Nanobody substitutions against prefoldin subunit 4

The target is prefoldin subunit 4 from Wallemia mellicola: MSSLSMLGNEQADATEEVTWEDQSRINAFSKYNKRLEDIEELLTDRKTEREQLDDLSMELELADEDAPVLYKLGDAFVSISLEKAQEQIEADGESLDSAIEELKSAADDCEKNMSELKVHLKSKFKDSINLDR

The starting nanobody, numbered sequentially along its chain, is: QVQLVESGGGLVQAGGSLRLSCAASGRTLRRLPKAWFRQAPGKEREFVAAVSWGGSTEYADSVKGRFTISRDNAKNTVFLQMNSLKPEDTAVYYCAALRRLGSGRTYLYRPYWGQGTQVTVSS

Modelled complex:
């Protein structure tokens, strides 16, 4: 499905043969495409977690100021203020934002490499190769 | 509605034992971790012990070796066996169910409290 394919191989090879180098580029494109799909799934998960933290922060802002929450510290549960709970949510949010930015950078790297491979393969095989996924 | 009802409190001499029970009603709290907290007059409510649905236990340092928490998942009931009681253990004991807040990255919990049961340890 998201794999690279050679459309009309007989037509594509009328004047051009697939070399070992060509096969290597096709394989690399497919490898990056799979990695990109994995990264996109992780990005979706992390963004959902980030939205859940924003929802939690809003819920705590609407809570009564005298309704503390519990924080698990090692083997014990301690009562903490809503202010300290918000600080913990902010810290977790920063960690998620950093993870999201790292995943975005990895996805951009995958897309850059796929674009470079696509230009080369299209230059040699033109329309006889499907790189759209 | 969801309720937690404690029982088993009372007056006991130092060195004695008591067993507290907490019956939970409804399905909403069934699989949540359960815990005991206590509150002495003029003090903040403090953690005593917790037990997960799977049976993992945690104890405050002040009660380790003297108190044992357990649960009967079929009856939706939690117990606290208190041995070698001291006057310092005098408090209202509260059963709680602990609902985790947010995703798996947070260590924040919302407690659902019972009404409490008085334990008084005389010297």
């Amino acid at each position: 499905m998201s794999s690279l394919s050679m459309l009309g191989n007989e037509q594509a090879d009328a004047t051009e043969e697939v070399t070992w180098e060509d096969q290597s580029r096709i394989n690399a494109f497919s490898k990056y495409n799979k990695r990109l799909e994995d990264i996109e799934e992780l990005l979706t998960d992390r963004k959902t977690e980030r939205e859940q933290l924003d929802d939690l922060s809003m819920e705590l802002e609407l809570a009564d100021e005298d309704a503390p929450v519990l924080y698990k510290l090692g083997d014990a549960f301690v009562s903490i203020s809503l202010e300290k709970a918000q600080e913990q949510i902010e810290a977790d949010g920063e960690s998620l934002d950093s993870a999201i930015e790292e995943l975005k950078s990895a996805a951009d790297d995958c897309e850059k490499n796929m674009s470079e491979l696509k230009v080369h393969l299209k230059s040699k095989f033109k329309d006889s190769i499907n790189l759209d996924r | 509605q969801v309720q937690l009802v404690e029982s088993g409190g009372g007056l006991v001499q130092a060195g004695g034992s008591l067993r507290l029970s907490c019956a939970a009603s409804g399905r909403t709290l069934r699989r949540l971790p359960k815990a005991w907290f206590r509150q002495a007059p003029g003090k903040e409510r403090e953690f005593v012990a917790a037990v997960s649905w799977g049976g993992s236990t945690e104890y405050a340092d002040s009660v380790k070796g003297r108190f044992t928490i357990s649960r009967d998942n079929a009856k939706n009931t939690v117990f606290l066996q208190m041995n070698s009681l001291k006057p310092e253990d005098t408090a209202v004991y509260y059963c709680a169910a602990l609902r985790r807040l947010g995703s798996g990255r947070t260590y924040l919990y919302r407690p659902y409290w019972g009404q409490g049961t008085q334990v008084t340890v005389s010297s």

All structures and binding outcomes here are predictions from modelled complexes, not measurements.

Is a variant with Leu98Phe, Ser103Lys and Leu108Lys predicted to bind less well than the starting design? All three sit in the binder's CDR3 loop, and their original contacts are unknown because the starting design has no reliable placement on the target. Yes, weaker binding is predicted. The variant gains an aromatic ring and two positive charges but is no easier to place, so contacts cannot explain the loss. The starting design remains the running best.

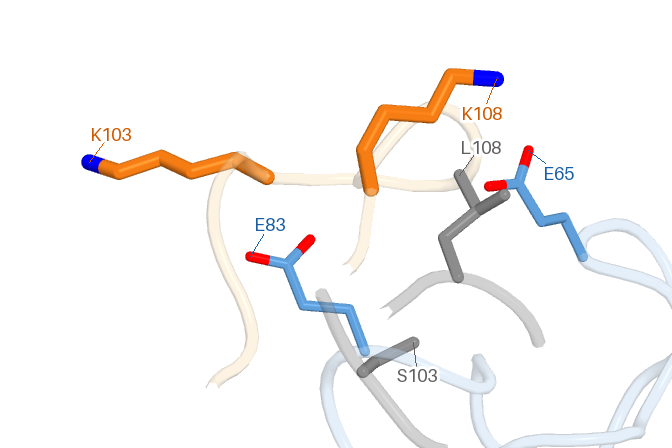
Leu108Lys and Ser103Lys with target Glu65 and Glu83, the old binder overlaid on the new pose, showing old side chains in gray, new ones in orange and target residues in blue. Each close-up shows one of several predicted models, with close polar atoms joined by dashes; the text counts only contacts that most of the models share.

Can one order Arg105Asn, Tyr107Trp and Pro111Phe without worrying about losing predicted binding? None of these CDR3 residues has a known partner. No, predicted binding drops. Removing a charge and adding aromatic bulk leaves the pose unresolved, and the cause cannot be traced to any one change.

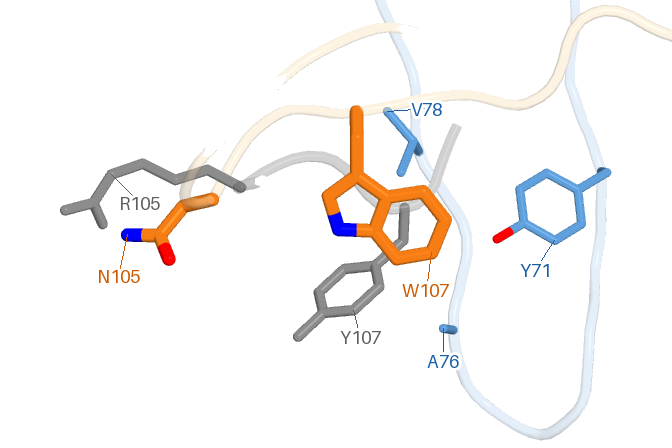
Arg105Asn and Tyr107Trp with target Tyr71, Ala76 and Val78, the old binder overlaid on the new pose.

Is the CDR3 pair Gly102Lys and Ser103Lys, replacing two small residues with no established contacts, deleterious to modelled binding? Yes, it is predicted to be deleterious. No dependable pose emerges. The lysines add positive charge to an already arginine-rich loop, and losing glycine restricts the backbone, but either explanation is conjecture.

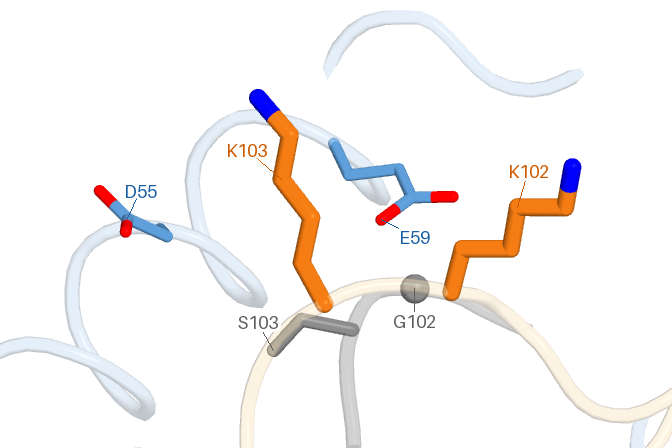
Gly102Lys and Ser103Lys with target Asp55 and Glu59, the old binder overlaid on the new pose.

Is the interaction likely to be reinforced by Ser103Leu, Thr106Phe and Leu108Ser, at CDR3 positions whose partners are undetermined? No, it is predicted to be undermined. Two sites become more hydrophobic and one more polar, with no trustworthy interface to show which matters.

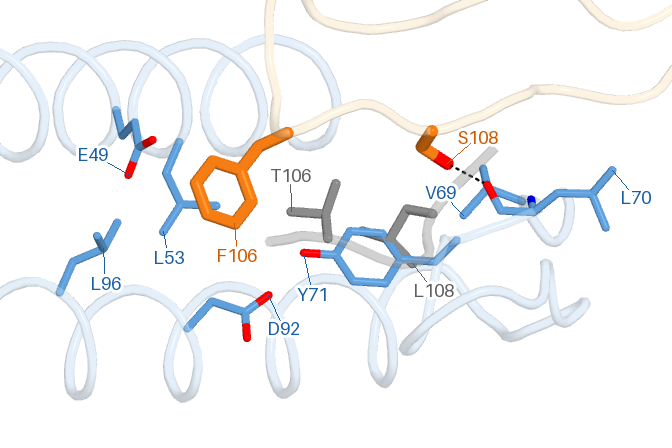
Leu108Ser and Thr106Phe with target residues including Leu53, Val69, Tyr71 and Leu96.

Do Leu101Val and Arg110Asn strengthen or weaken the modelled complex? Neither original CDR3 residue has an assignable contact. The substitutions weaken it, according to the prediction. Both side chains get shorter and one loses its charge, but the placement stays too uncertain to identify a lost interaction.

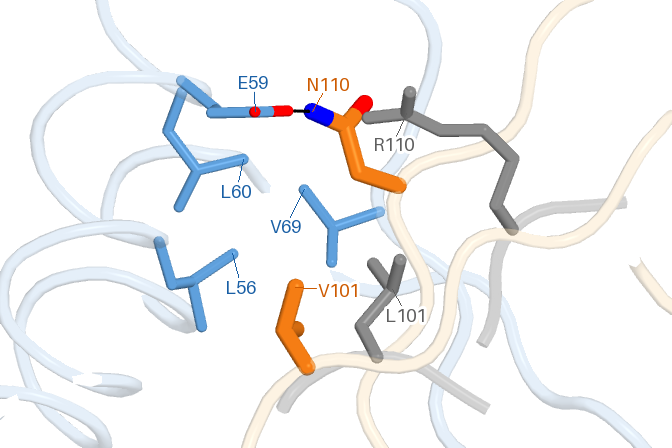
Leu101Val and Arg110Asn with target Leu56, Glu59, Leu60 and Val69.

As a quick check, are Glu58Gln in CDR2 and Leu98Ser and Tyr107Arg in CDR3 a gain, a loss or a wash? What the old residues touch is unknown. The prediction is a loss. The binder becomes more positive and less hydrophobic, without a settled pose to reveal why that hurts.

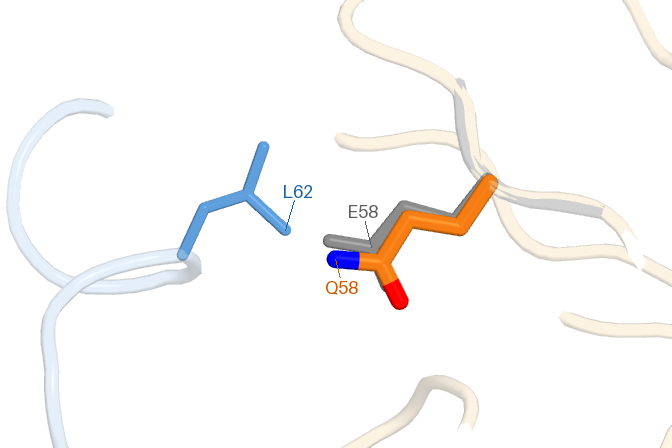
Glu58Gln with target Leu62, the old binder overlaid on the new pose.

Is a variant with Leu98Ile and Tyr109Ala, at two CDR3 sites without defined contacts, expected to bind less well than the running best? Yes, weaker binding is expected. Isoleucine moves a branch closer to the backbone and alanine removes a whole ring. With the complex unresolved, neither can be singled out.

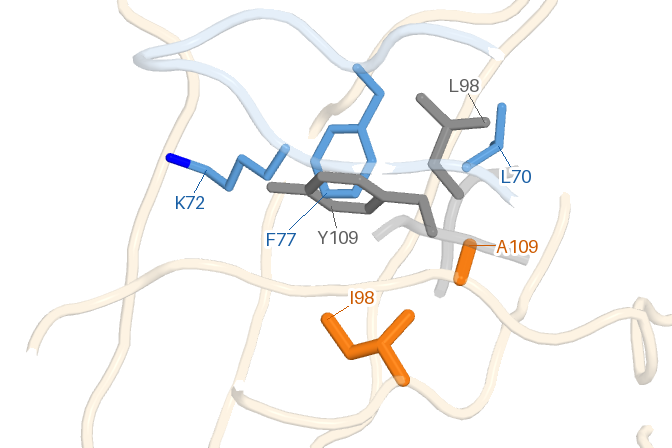
Tyr109Ala and Leu98Ile with target Leu70, Lys72 and Phe77.

Could one order Arg99Leu, Arg105Ser and Thr106Glu and count on predicted binding holding up? These CDR3 residues have no identified partners either. No, modelled binding falls. Removing two arginines and adding an acid makes the loop much less positive, but yields no credible pose or structural explanation.

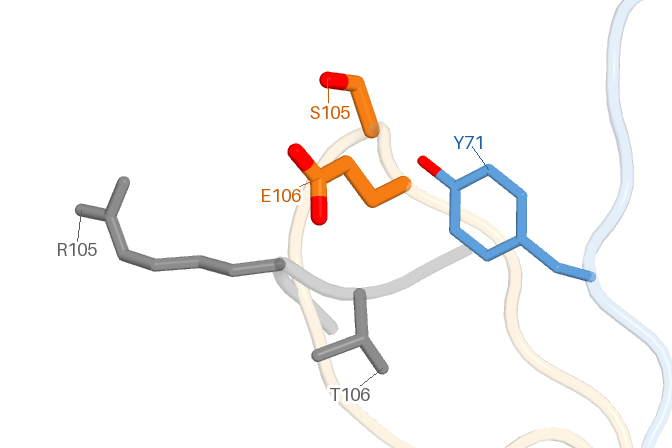
Arg105Ser and Thr106Glu with target Tyr71, the old binder overlaid on the new pose.

Are Ser103Asn and Pro111Phe, in CDR3 where the contacts remain unknown, harmful to computed binding? Yes, they are predicted to be harmful. The variant cannot be placed reliably. Pro111Phe has now appeared in two losing variants, so proline's rigidity may be useful, though other substitutions accompany it both times.

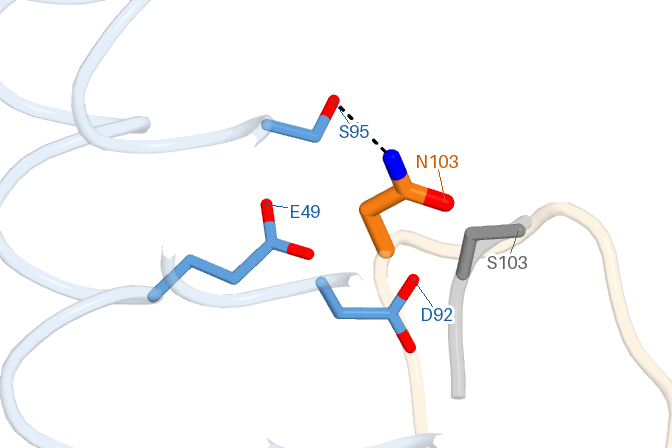
Ser103Asn with target Glu49, Asp92 and Ser95, the old binder overlaid on the new pose.

Are Leu98Phe, Leu108Ser and Tyr109Phe likely to reinforce the interaction? The CDR3 residues they replace have no defined footing on the target. No, the computed interaction is weaker. Position 109 keeps its ring while 98 grows and 108 shrinks, and the uncertain pose leaves their effects inseparable.

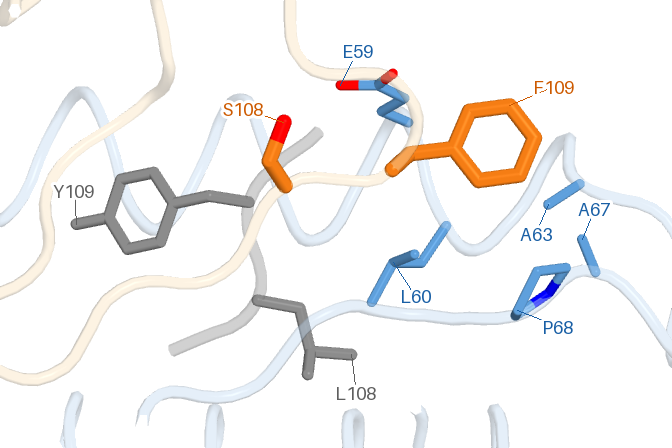
Tyr109Phe and Leu108Ser with target residues including Glu59, Leu60 and Pro68, the old binder overlaid on the new pose.

Do Ser103Gly, Leu108His and Tyr109Phe, again at CDR3 sites of unknown contact, tighten or loosen the modelled complex? They are predicted to loosen it. Glycine adds flexibility and histidine adds polarity, but there is no firm interface against which to judge them.

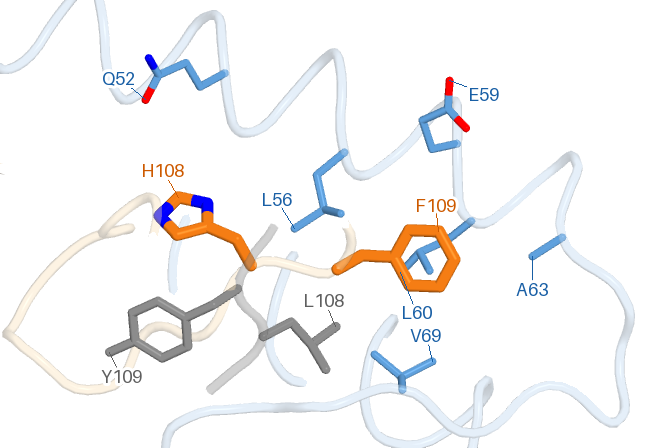
Leu108His and Tyr109Phe with target residues including Leu56, Leu60 and Val69, the old binder overlaid on the new pose.

Do Leu98Pro, Leu108Ile and Tyr109Lys amount to a gain, a loss or a wash? The original CDR3 side chains have no known partners. The substitutions amount to a predicted loss, again without a convincing pose. Every variant altering Leu98, Leu108 or Tyr109 has fared worse, which hints at their value without isolating it. No substitution so far is carried forward.

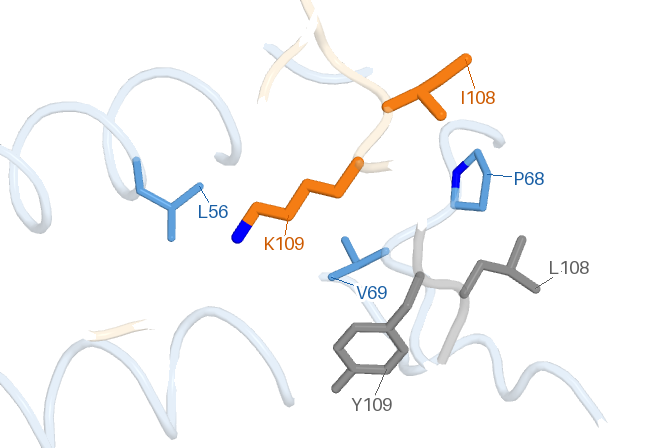
Leu108Ile and Tyr109Lys with target Leu56, Pro68 and Val69, the old binder overlaid on the new pose.

Is a variant with Arg99Ser and Arg105Pro, replacing two CDR3 arginines with no established contacts, predicted to bind less well than the running best? No, far better binding is predicted, and this variant becomes the running best. It has a well-defined pose, in which Pro105 rests against Glu49 and Leu53 on a target helix and Ser99 makes no lasting contact. Proline may stiffen the loop while offering a compact nonpolar surface. Removing arginines does not seem sufficient, since the variant containing Arg99Leu and Arg105Ser fared worse, albeit alongside Thr106Glu. Neither new substitution is tested alone, so the credit belongs to the pair.

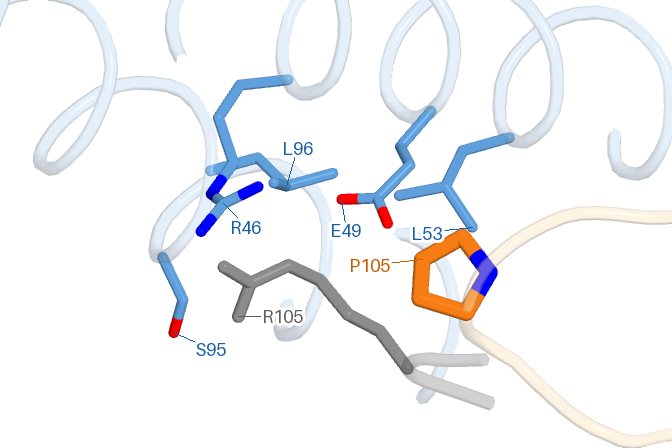
Arg105Pro with target Arg46, Glu49, Leu53, Ser95 and Leu96.

Can one order Ser103Tyr and Tyr109Ser in CDR3 without risking predicted binding? In the running best, Ser103 only grazes target Gln52, while Tyr109 lies against target Phe77 and forms a backbone-to-backbone hydrogen bond with target Leu70. No, predicted binding drops sharply, and both are discarded. The defined pose disappears. Serine could still make the backbone bond, so the missing ring against Phe77 is a plausible cause, although a bulky tyrosine at 103 may also interfere.

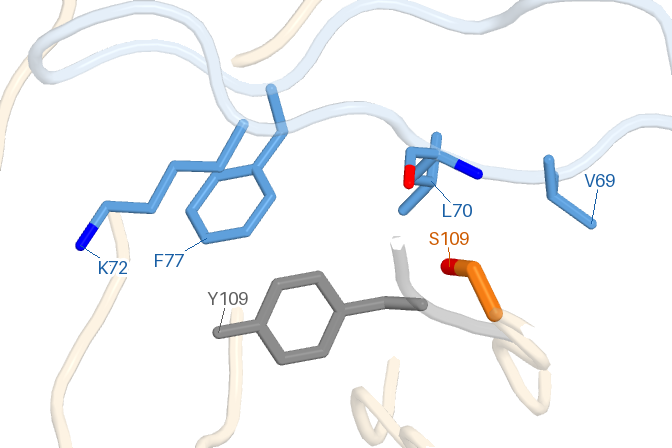
Tyr109Ser with target Val69, Leu70, Lys72 and Phe77, the variant overlaid on the earlier design's pose.

Are Trp53Tyr in CDR2 and Tyr107Gln and Arg110Ser in CDR3 deleterious to modelled binding? The binder's Trp53 has no persistent contact, Tyr107 shares a backbone hydrogen bond with target Lys72, and Arg110 forms a salt bridge with target Glu65. No, they are predicted to be advantageous, and all three are kept. Gln107 retains the backbone bond and now also packs against Lys72, perhaps because its flexible, neutral side chain fits well alongside lysine. Neither Tyr53 nor Ser110 touches the target consistently. The salt bridge thus appears dispensable, though the gain cannot be assigned to one substitution.

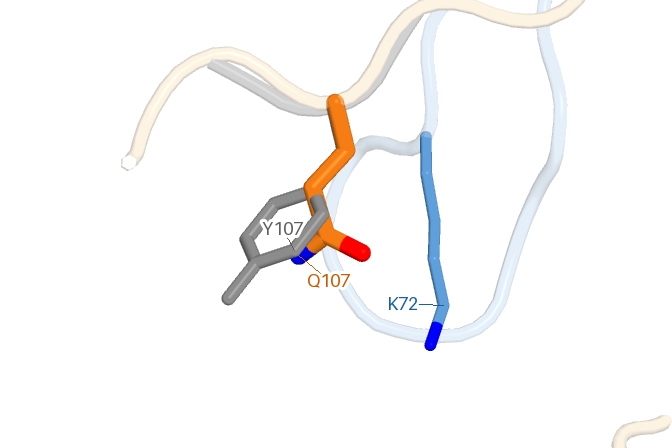
Tyr107Gln with target Lys72.

The best design overall carries Trp53Tyr, Arg99Ser, Arg105Pro, Tyr107Gln and Arg110Ser, and is predicted to bind far better than the start, through a well-defined interface: QVQLVESGGGLVQAGGSLRLSCAASGRTLRRLPKAWFRQAPGKEREFVAAVSYGGSTEYADSVKGRFTISRDNAKNTVFLQMNSLKPEDTAVYYCAALSRLGSGPTQLYSPYWGQGTQVTVSS

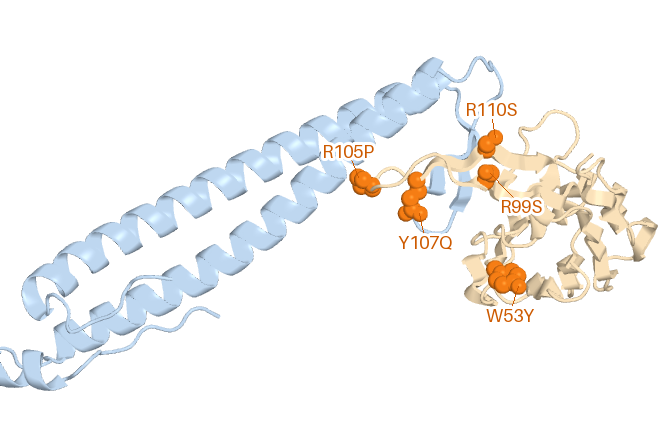
The whole final complex, with the target pale blue, the binder pale orange and side chains that differ from the start as orange spheres.

The predictions favor a binder whose CDR3 pairs with a target strand, through backbone hydrogen bonds from Gln107 to target Lys72 and from Tyr109 to target Leu70. Nonpolar side chains surround this pairing. The ring of Tyr109, together with Leu98 and framework Phe37 and Phe47, covers target Phe77. Phe37 and Pro111 meet target Leu70, Leu101 meets target Val69, and Leu108 packs against target Leu56, Tyr71 and Ala85.

Along the target's helices, the models favor compact residues: Pro105 against target Glu49 and Leu53, and Thr106, which touches target Ile89 and hydrogen bonds to target Asp92. In CDR2, Glu58 supplies an acid for target Lys72, despite lying close to the like charge of target Asp75. Small neutral residues suffice at binder positions 99 and 110. The predictions argue against stripping the ring from 109, making 98 or 108 polar, replacing Pro111, or putting bulk or positive charge at 103, though each caution rests on substitutions made in combination, mostly without a reliable pose.